# Editing a nanobody against a Bacteroides lipocalin

A phenylalanine on one of the target's loops offers its ring to several nanobody side chains at once. It belongs to a lipocalin family protein from Bacteroides, at a site rich in aromatic residues. All structures and binding effects here are computed, and none is measured.

Target sequence: MSKFWAIKDDVQTVPYVDLERYMGLWYEIASYPKWFEKGLTDVSAYYAIDGNSVNVINSGYKNGKLKRAKGRAAVVEGWGNARLKVSFFRPFYGKYWVVDLAPDYSWAVVSHPRRSSLWILCRTKTMDEACYESILNRLASNGFDTSLLVRMHHSL

Starting nanobody: QVQLVESGGGLVQAGGSLRLSCAVSGRISSDYAAGWFRQAPGKEREFVATILLSSGAALYADSVKGRFTISRDTAKNMVFLQMNSLKIEDTALYYCAVTRSDDFFGPGYWSRNQYWGQGTQVTVSS

Predicted structure:
Amino acid sequence: MSKFWAIKDDVQTVPYVDLERYMGLWYEIASYPKWFEKGLTDVSAYYAIDGNSVNVINSGYKNGKLKRAKGRAAVVEGWGNARLKVSFFRPFYGKYWVVDLAPDYSWAVVSHPRRSSLWILCRTKTMDEACYESILNRLASNGFDTSLLVRMHHSL
Amino acid sequence: QVQLVESGGGLVQAGGSLRLSCAVSGRISSDYAAGWFRQAPGKEREFVATILLSSGAALYADSVKGRFTISRDTAKNMVFLQMNSLKIEDTALYYCAVTRSDDFFGPGYWSRNQYWGQGTQVTVSS
């Protein structure tokens, strides 16, 4: 029978993230849409370790104009670096949980613990379709509604 | 289930003041944020202000900084927007909203797990 109850309450994160390998540029492949994020294209995130925290630069285009937000992330101890808090305007933050990760760090899946936010990220602007489908199947098995995902348009 | 009811809108002369109220029914824990958004005719809904219910820390859109103040009364489950020095361009339908505070990735980019009121009209006349 379904494991629906356990999955619905908490999202499982990967057991370990090598934080240095996780840094650098990530392109958004798909995400749950956000209020007021309609019309963004070419969405990317850049992460760099800075002392005990991580610098974050999110970028994208809306109405032909570059939109960029600078923030910081902090690792929540005790979870193998798979759980972070990201803030662009202190003291406001969002929970950033790595719920799936390629062994070679070529793609990652990030969500909020309540499944209210979901991002599929890749080192390249496109992702192998078989890989994408396998990610979707695992997400669906873990209580995510994959029908809500919207693919990101990248221009080059 | 959470329900939100806005009130306090109306017609006001430019330079005047209004105070909007948002009554929240249902259980809202201190791990929520509340906010005000507005939508003028023919425009997209835009962010106005947000407040953390736990601490009272607030964030404002640039267009309203120094003129508007968001506040809350956690004992009464109320959120307020004091609007001073009103301008004609502040004319809009004003919406109250709440979302979880740990799901915040930008002032206009709330997650899909949010609750909205039905709105209260503010009209600023010359």
């Amino acid at each position: 029978m379904s494991k629906f109850w356990a999955i619905k309450d908490d999202v499982q994160t990967v057991p370990y993230v090598d934080l240095e390998r996780y840094m650098g540029l990530w392109y958004e492949i798909a995400s749950y849409p956000k209020w007021f994020e309609k019309g963004l294209t070419d969405v990317s995130a850049y992460y760099a370790i800075d002392g005990n925290s991580v610098n974050v630069i999110n970028s994208g285009y809306k109405n032909g104009k570059l939109k960029r937000a600078k923030g910081r992330a902090a690792v929540v101890e005790g979870w193998g670096n798979a759980r972070l808090k990201v803030s662009f305007f202190r003291p406001f933050y969002g929970k950033y949980w790595v719920v799936d990760l390629a062994p070679d760090y070529s793609w990652a899946v990030v969500s909020h613990p309540r499944r209210s936010s979901l991002w599929i990220l890749c080192r390249t602007k496109t992702m192998d379709e078989a890989c994408y489908e396998s990610i979707l199947n695992r997400l669906a098995s873990n209580g995510f509604d994959t029908s809500l995902l919207v693919r990101m348009h990248h221009s080059l | 289930q959470v329900q939100l009811v806005e009130s306090g809108g109306g017609l006001v002369q430019a330079g005047g003041s209004l105070r909007l109220s948002c009554a929240v029914s249902g259980r809202i824990s201190s791990d929520y944020a509340a906010g005000w958004f507005r939508q003028a005719p023919g425009k997209e809904r835009e962010f106005v202000a947000t407040i953390l219910l736990s601490s009272g820390a607030a964030l404002y859109a640039d267009s309203v900084k120094g003129r508007f103040t968001i506040s809350r009364d956690t004992a009464k489950n109320m959120v307020f927007l004091q609007m001073n020095s009103l301008k004609i361009e502040d004319t809009a339908l004003y919406y109250c909203a709440v979302t979880r505070s740990d799901d915040f990735f930008g002032p206009g980019y709330w997650s899909r797990n949010q609750y909205w009121g039905q709105g209260t009209q503010v009209t600023v006349s010359s």

Numbering runs sequentially along each chain, without an antibody scheme. That phenylalanine is the target's Phe92, met by the nanobody's CDR2 and CDR3 binding loops. Each candidate is made from the running best, initially the starting nanobody, and compared with it.

## Glycine 108 to tyrosine

What tyrosine at 108 does, basically, is leave predicted binding about as it was. The CDR3 glycine only grazes the target's helical Trp35 and Phe36, whereas tyrosine rests against Phe36. The added contact brings no clear benefit, and the edit is not kept.

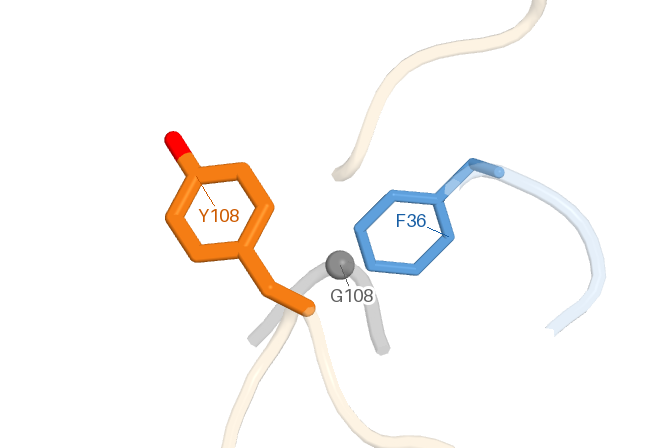
Glycine 108 to tyrosine beside Phe36, with the old side chain gray, the new one orange and target residues blue. Only one of the repeated predictions is pictured each time, with dashes for its possible hydrogen bonds; only those that persist from model to model count as bonds in the text.

## Arginine 100 to lysine, phenylalanine 104 to arginine

This variant is a drop, predicted to bind far worse. In CDR3, Arg100 lies against the target's Arg114 despite their like charges, and Phe104 contacts target Phe92 while hydrogen-bonding to the backbone of Tyr93 and Gly94. No reliable pose emerges. Trading a ring for a charge may be costly, but the edits cannot be separated.

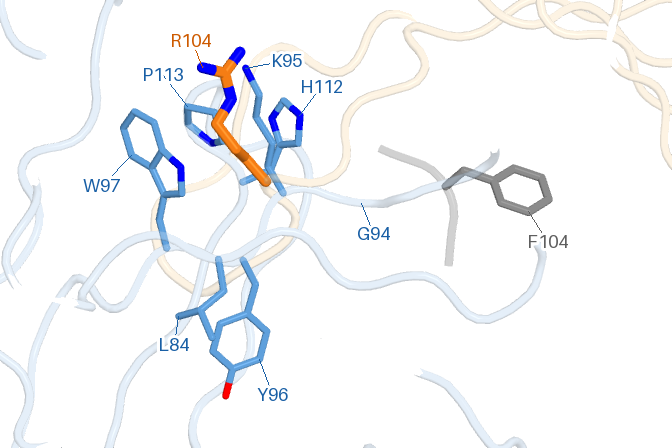
Phenylalanine 104 to arginine, laid onto the earlier design's pose, near target Gly94, Lys95 and His112.

## Leucine 52 to valine

Valine at 52 is a large loss for predicted binding. The CDR2 leucine sits against the target's Pro91 and Phe92, and the variant cannot be placed with confidence. Valine is also hydrophobic, but is probably too short to cover this loop.

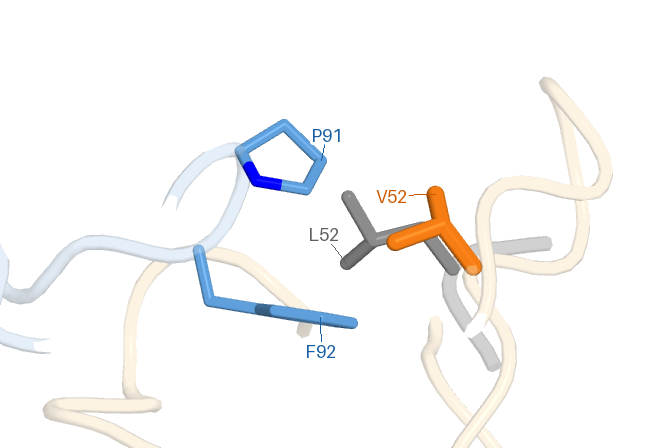
Leucine 52 to valine beside target Pro91 and Phe92.

## Leucine 52 to arginine

Predicted affinity with arginine at 52 declines steeply from the running best, again without a dependable pose. Arginine has length, but brings charge to the nonpolar Pro91 and Phe92 of the target. Together, the two substitutions suggest that both reach and hydrophobicity matter, so leucine stays.

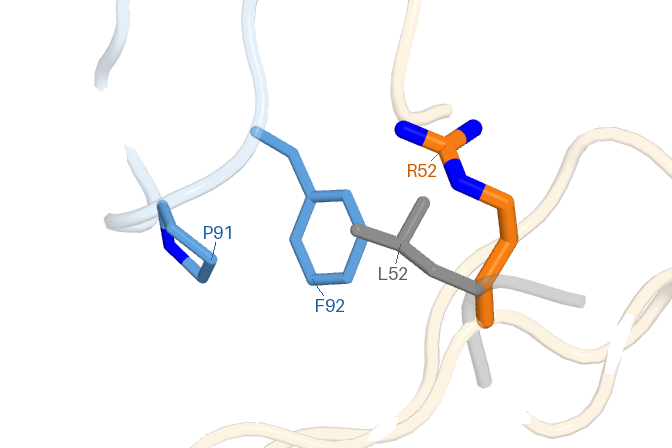
Leucine 52 to arginine beside target Pro91 and Phe92.

## Serine 111 to valine

Valine at 111 reduces predicted binding and leaves the pose uncertain. This CDR3 serine only brushes the target's Lys34, Ser116 and Ser117. Such light contacts explain little, though a branched, nonpolar side chain may suit these polar neighbors poorly.

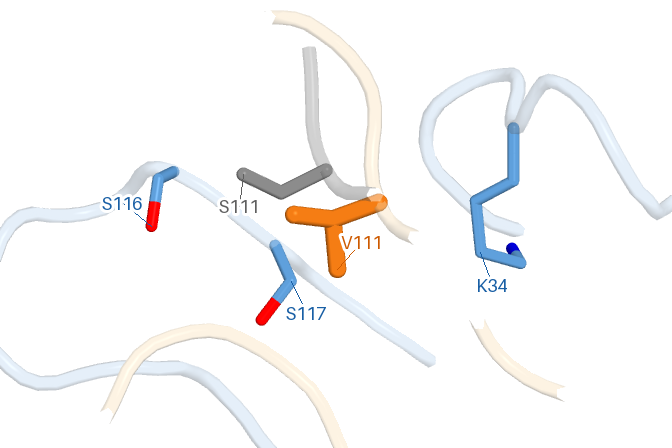
Serine 111 to valine near target Lys34, Ser116 and Ser117.

## Aspartate 102 to tyrosine, phenylalanine 105 to aspartate

This variant is dropped, with far weaker predicted binding and no settled pose. In CDR3, Asp102 forms a salt bridge with the target's Lys95 and hydrogen-bonds to His112, while Phe105 lies against target Val86, Gly94, Lys95 and Trp119. The pair removes a matched charge and puts another in largely nonpolar surroundings; either could hurt.

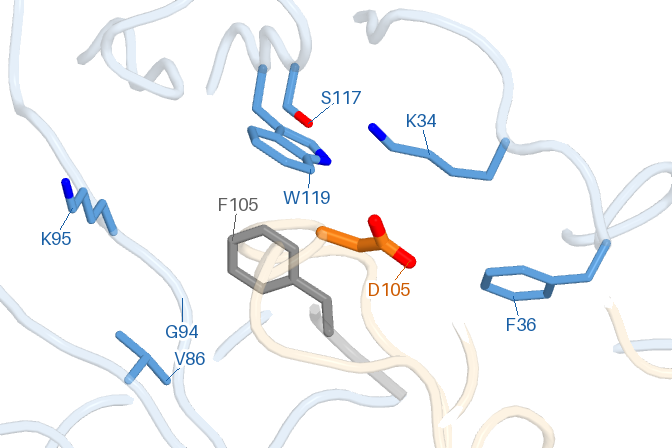
Phenylalanine 105 to aspartate near target Val86, Gly94, Lys95 and Trp119.

## Leucine 59 to phenylalanine, aspartate 102 to serine, proline 107 to tryptophan, tyrosine 109 to phenylalanine

These edits are a heavy loss for predicted binding, and no trustworthy pose results. Leu59 in CDR2 touches the target's Phe89 and Phe92; in CDR3, Pro107 meets target Phe89 and Tyr109 meets Glu37. Larger rings might crowd Phe89, and serine cannot replace Asp102's salt bridge, but no single cause is isolated.

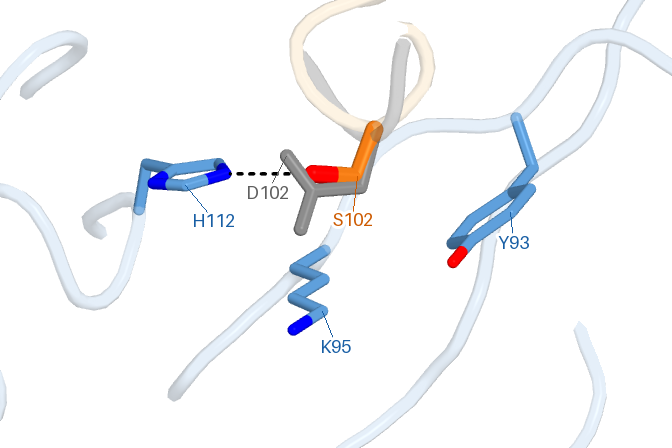
Aspartate 102 to serine beside target Tyr93, Lys95 and His112.

## Aspartate 102 to tyrosine, glycine 108 to methionine

Predicted affinity for this pair falls far below the running best, with the pose unresolved. Position 108 has already accommodated tyrosine beside the target's Phe36, so suspicion falls on losing Asp102's bonds to target Lys95 and His112. Methionine is not tested alone, however.

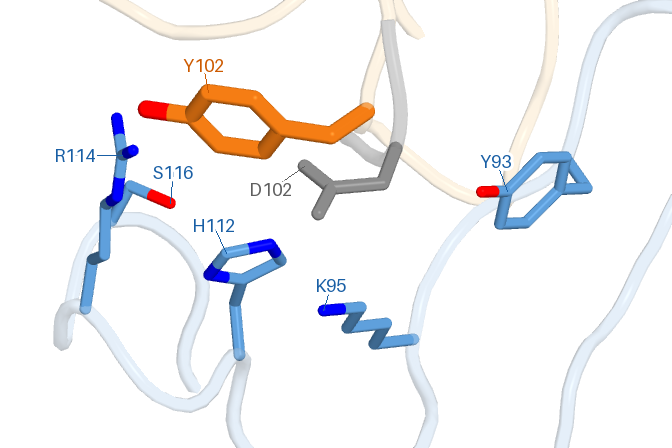
Aspartate 102 to tyrosine near target Tyr93, Lys95 and His112.

## Aspartate 103 to threonine, glycine 108 to glutamine, arginine 112 to tryptophan, asparagine 113 to tyrosine

What these CDR3 edits do is weaken predicted binding. The nanobody's Asp103 hydrogen-bonds to target Ser116 and Ser117, its Arg112 lies along target Tyr32 and Leu148, and its Asn113 touches Ser116. The variant has no convincing pose, so added bulk and lost hydrogen bonds remain only possible explanations.

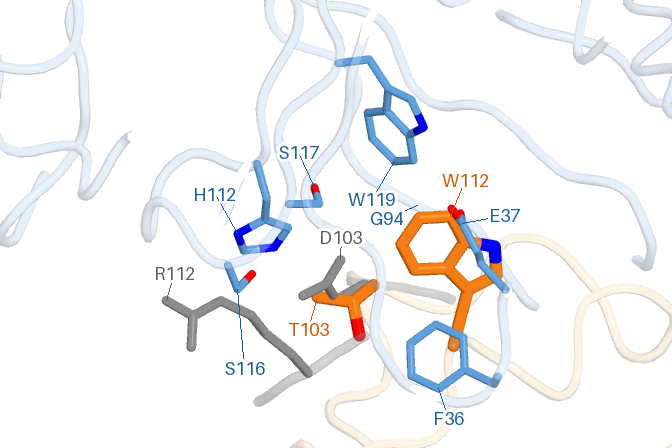
Aspartate 103 to threonine and arginine 112 to tryptophan, with target Phe36, His112, Ser116 and Ser117.

## Phenylalanine 104 to tyrosine, phenylalanine 105 to proline

This variant is a keeper, predicted to bind better, and becomes the running best. Tyr104 retains the contact with target Phe92 and the backbone hydrogen bond to Tyr93, though not that to Gly94. Pro105 gives up phenylalanine's contacts with target Val86, Lys95 and Trp119, settles against Phe88, Tyr93 and Gly94, and makes backbone bonds with Phe88 and Phe89. Proline's rigidity may shape CDR3 to fit this strand, although the edits share the credit.

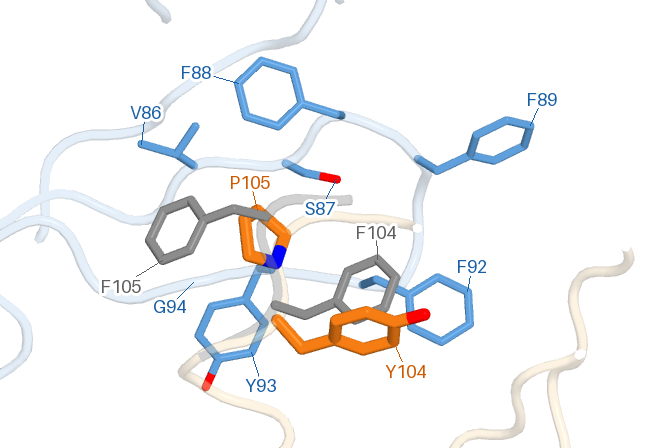
Phenylalanine 105 to proline and phenylalanine 104 to tyrosine, with target Phe88, Phe89, Phe92 and Tyr93.

## Leucine 59 to serine, proline 105 to phenylalanine, tyrosine 109 to asparagine, tryptophan 110 to lysine

This set is a large loss for predicted binding and yields no secure pose. It undoes Pro105 and removes both Leu59's cover of target Phe89 and Phe92 and the Tyr109 ring, now against target Phe36 and Phe88. Trp110 only skims target Lys34 and Trp35. Stripping so much hydrophobic contact plausibly explains the decline.

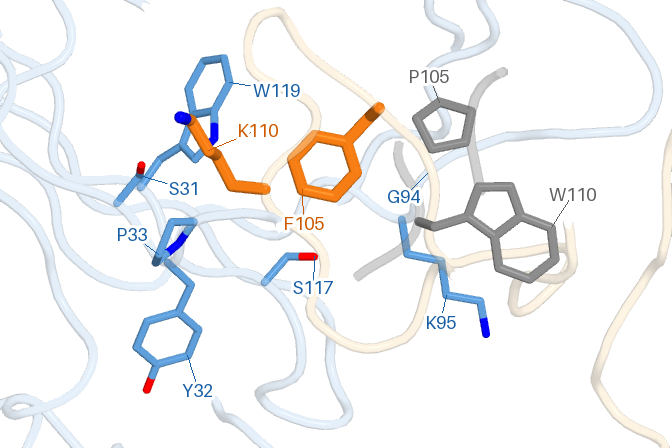
Proline 105 to phenylalanine and tryptophan 110 to lysine, with target Tyr32, Gly94, Lys95 and Trp119.

## Tryptophan 110 to isoleucine

Predicted affinity with isoleucine at 110 declines from the running best, and the nanobody adopts a different pose. Where tryptophan grazes the target's Lys34 and Trp35, isoleucine meets another patch, including Leu40, Val43, Asn58 and Lys67. Those contacts accompany a changed pose, so they do not show a better local fit.

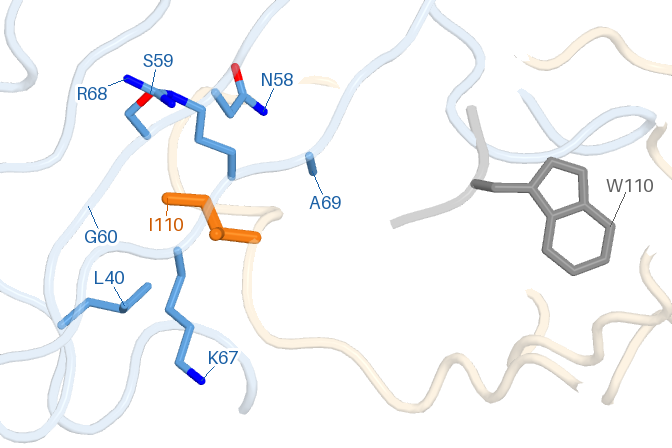
Tryptophan 110 to isoleucine, with the old binder laid onto the new pose, near target Leu40, Asn58 and Lys67.

## Alanine 57 to serine, glycine 108 to tyrosine, tryptophan 110 to isoleucine, asparagine 113 to glycine

Together these edits boost predicted binding, and all are carried forward. Tyr108 lies against the target's Trp35 and Phe36, and Ile110 against Trp35. Ser57 in CDR2 loosens the contact with target Pro91, and Gly113 gives up that with Ser116. Elsewhere, the nanobody's Ala33 reaches target Phe92, while its Thr50 and Tyr104 reach Phe89. Neither Tyr108 nor Ile110 helps alone in earlier candidates, so the benefit seems to depend on context or on the other edits.

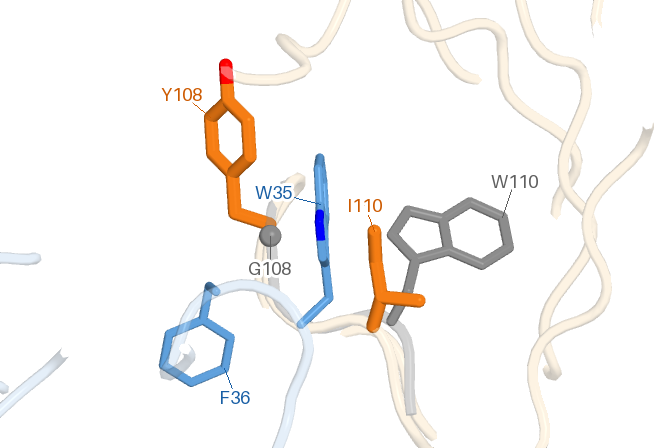
Tryptophan 110 to isoleucine and glycine 108 to tyrosine beside target Trp35 and Phe36.

## Glutamine 114 to alanine

The Ala114 variant is kept as the running best, with better predicted binding. Neither side chain at this CDR3 position steadily touches the target. Pro105 picks up a backbone bond to target Phe89, while Thr50 and Tyr104 lose Phe89 and Ile110 loses Trp35. These shifts do not clearly explain the gain, which may come through loop shape.

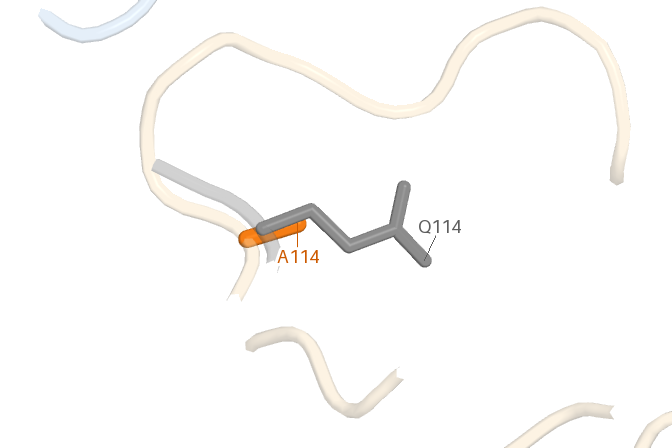
Glutamine 114 to alanine, with no target residue close enough to draw.

## Alanine 58 to threonine, aspartate 103 to glutamate, tyrosine 104 to phenylalanine, tyrosine 108 to phenylalanine

These mild-looking edits are a large loss for predicted binding. Glu103 adds a salt bridge to the target's Arg114, both phenylalanines preserve the tyrosines' contacts, and position 58 in CDR2 stays clear of the target. The nanobody's Ala33 loses target Phe92, but that hardly accounts for so large a fall.

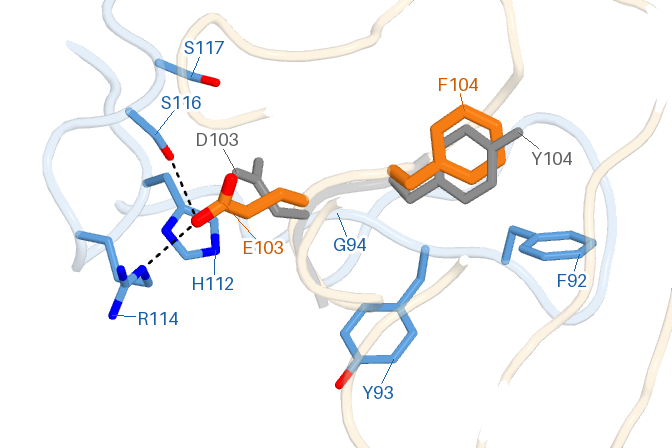
Aspartate 103 to glutamate and tyrosine 104 to phenylalanine, with target Phe92, His112, Arg114 and Ser116.

## Threonine 50 to isoleucine, aspartate 103 to asparagine, tyrosine 108 to tryptophan, arginine 112 to valine

Predicted affinity here drops sharply from the running best. Ile50 in CDR2 still meets the target's Phe92, Asn103 adds a backbone bond to Tyr93, and Trp108 reaches Ala69 as well as Phe36. However, Val112 scarcely touches target Tyr32 and misses Leu148, while Tyr109 loses target Ala69 and Ser111 loses Ser116. Losing arginine's reach or aspartate's charge may contribute.

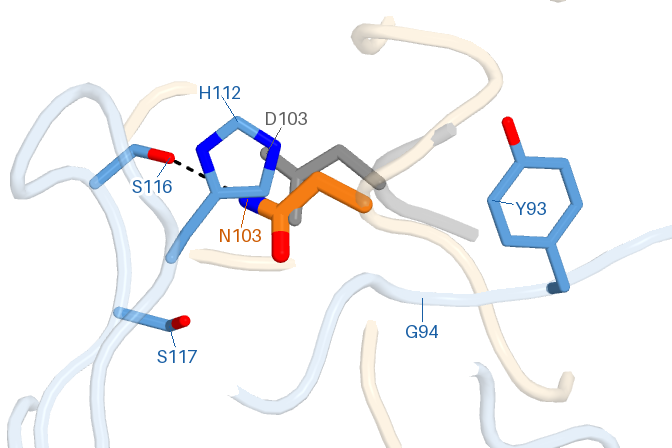
Aspartate 103 to asparagine near target Tyr93, His112 and Ser116.

## Serine 29 to threonine

Threonine at 29 leaves predicted binding essentially unchanged and is not kept. Neither residue at this CDR1 position holds a steady target contact. Pro105's backbone bond to target Phe89 disappears without evident cost.

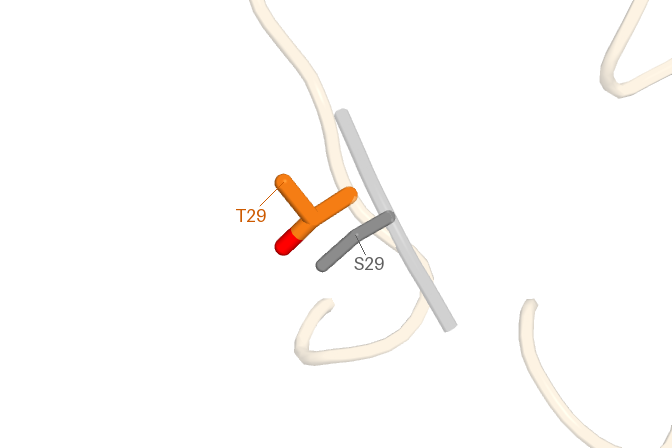
Serine 29 to threonine, with no target residue close enough to draw.

## What this target wants from a binder

The overall best is the candidate that introduces Ala114, and it also carries Ser57, Tyr104, Pro105, Tyr108, Ile110 and Gly113. It has a confidently modelled interface and is predicted to bind far better than the start.

Final nanobody: QVQLVESGGGLVQAGGSLRLSCAVSGRISSDYAAGWFRQAPGKEREFVATILLSSGSALYADSVKGRFTISRDTAKNMVFLQMNSLKIEDTALYYCAVTRSDDYPGPYYISRGAYWGQGTQVTVSS

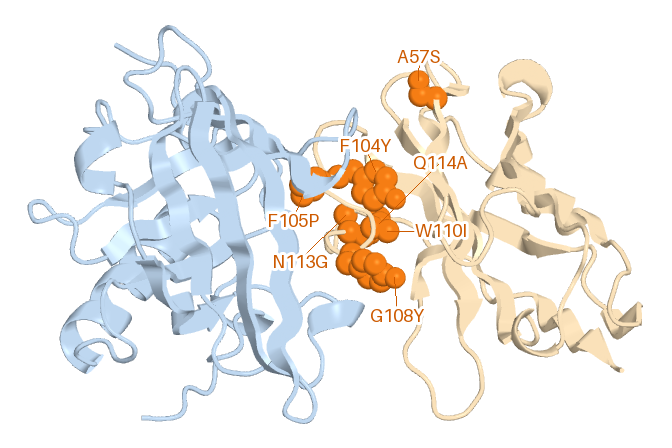
The final complex, with the target pale blue, the binder pale orange and side chains that differ from the start as orange spheres.

The predictions favor hydrophobic cover for the target's Phe89, Pro91 and Phe92, supplied by leucines at 52 and 59, Tyr104 and Pro107, with Pro105 fitted against the neighboring strand. The target's Trp35 and Phe36 take mostly aromatic partners: the nanobody's Tyr108 and Tyr109, and its framework Phe37 and Trp116.

On the polar side, the predictions favor Asp102 against target Lys95 and His112, Asp103 against Ser116, a small Ser111, and a long Arg112 reaching Tyr32 and Leu148. Framework Glu44 pairs with target Lys62. Every candidate replacing the nanobody's Asp102, Asp103 or Arg112 fares worse, though always alongside other edits.

The clearest things to avoid are shortening or charging Leu52 and placing valine at 111, while isoleucine at 110 is favored only in combination. An extra contact or salt bridge does not by itself promise better predicted binding.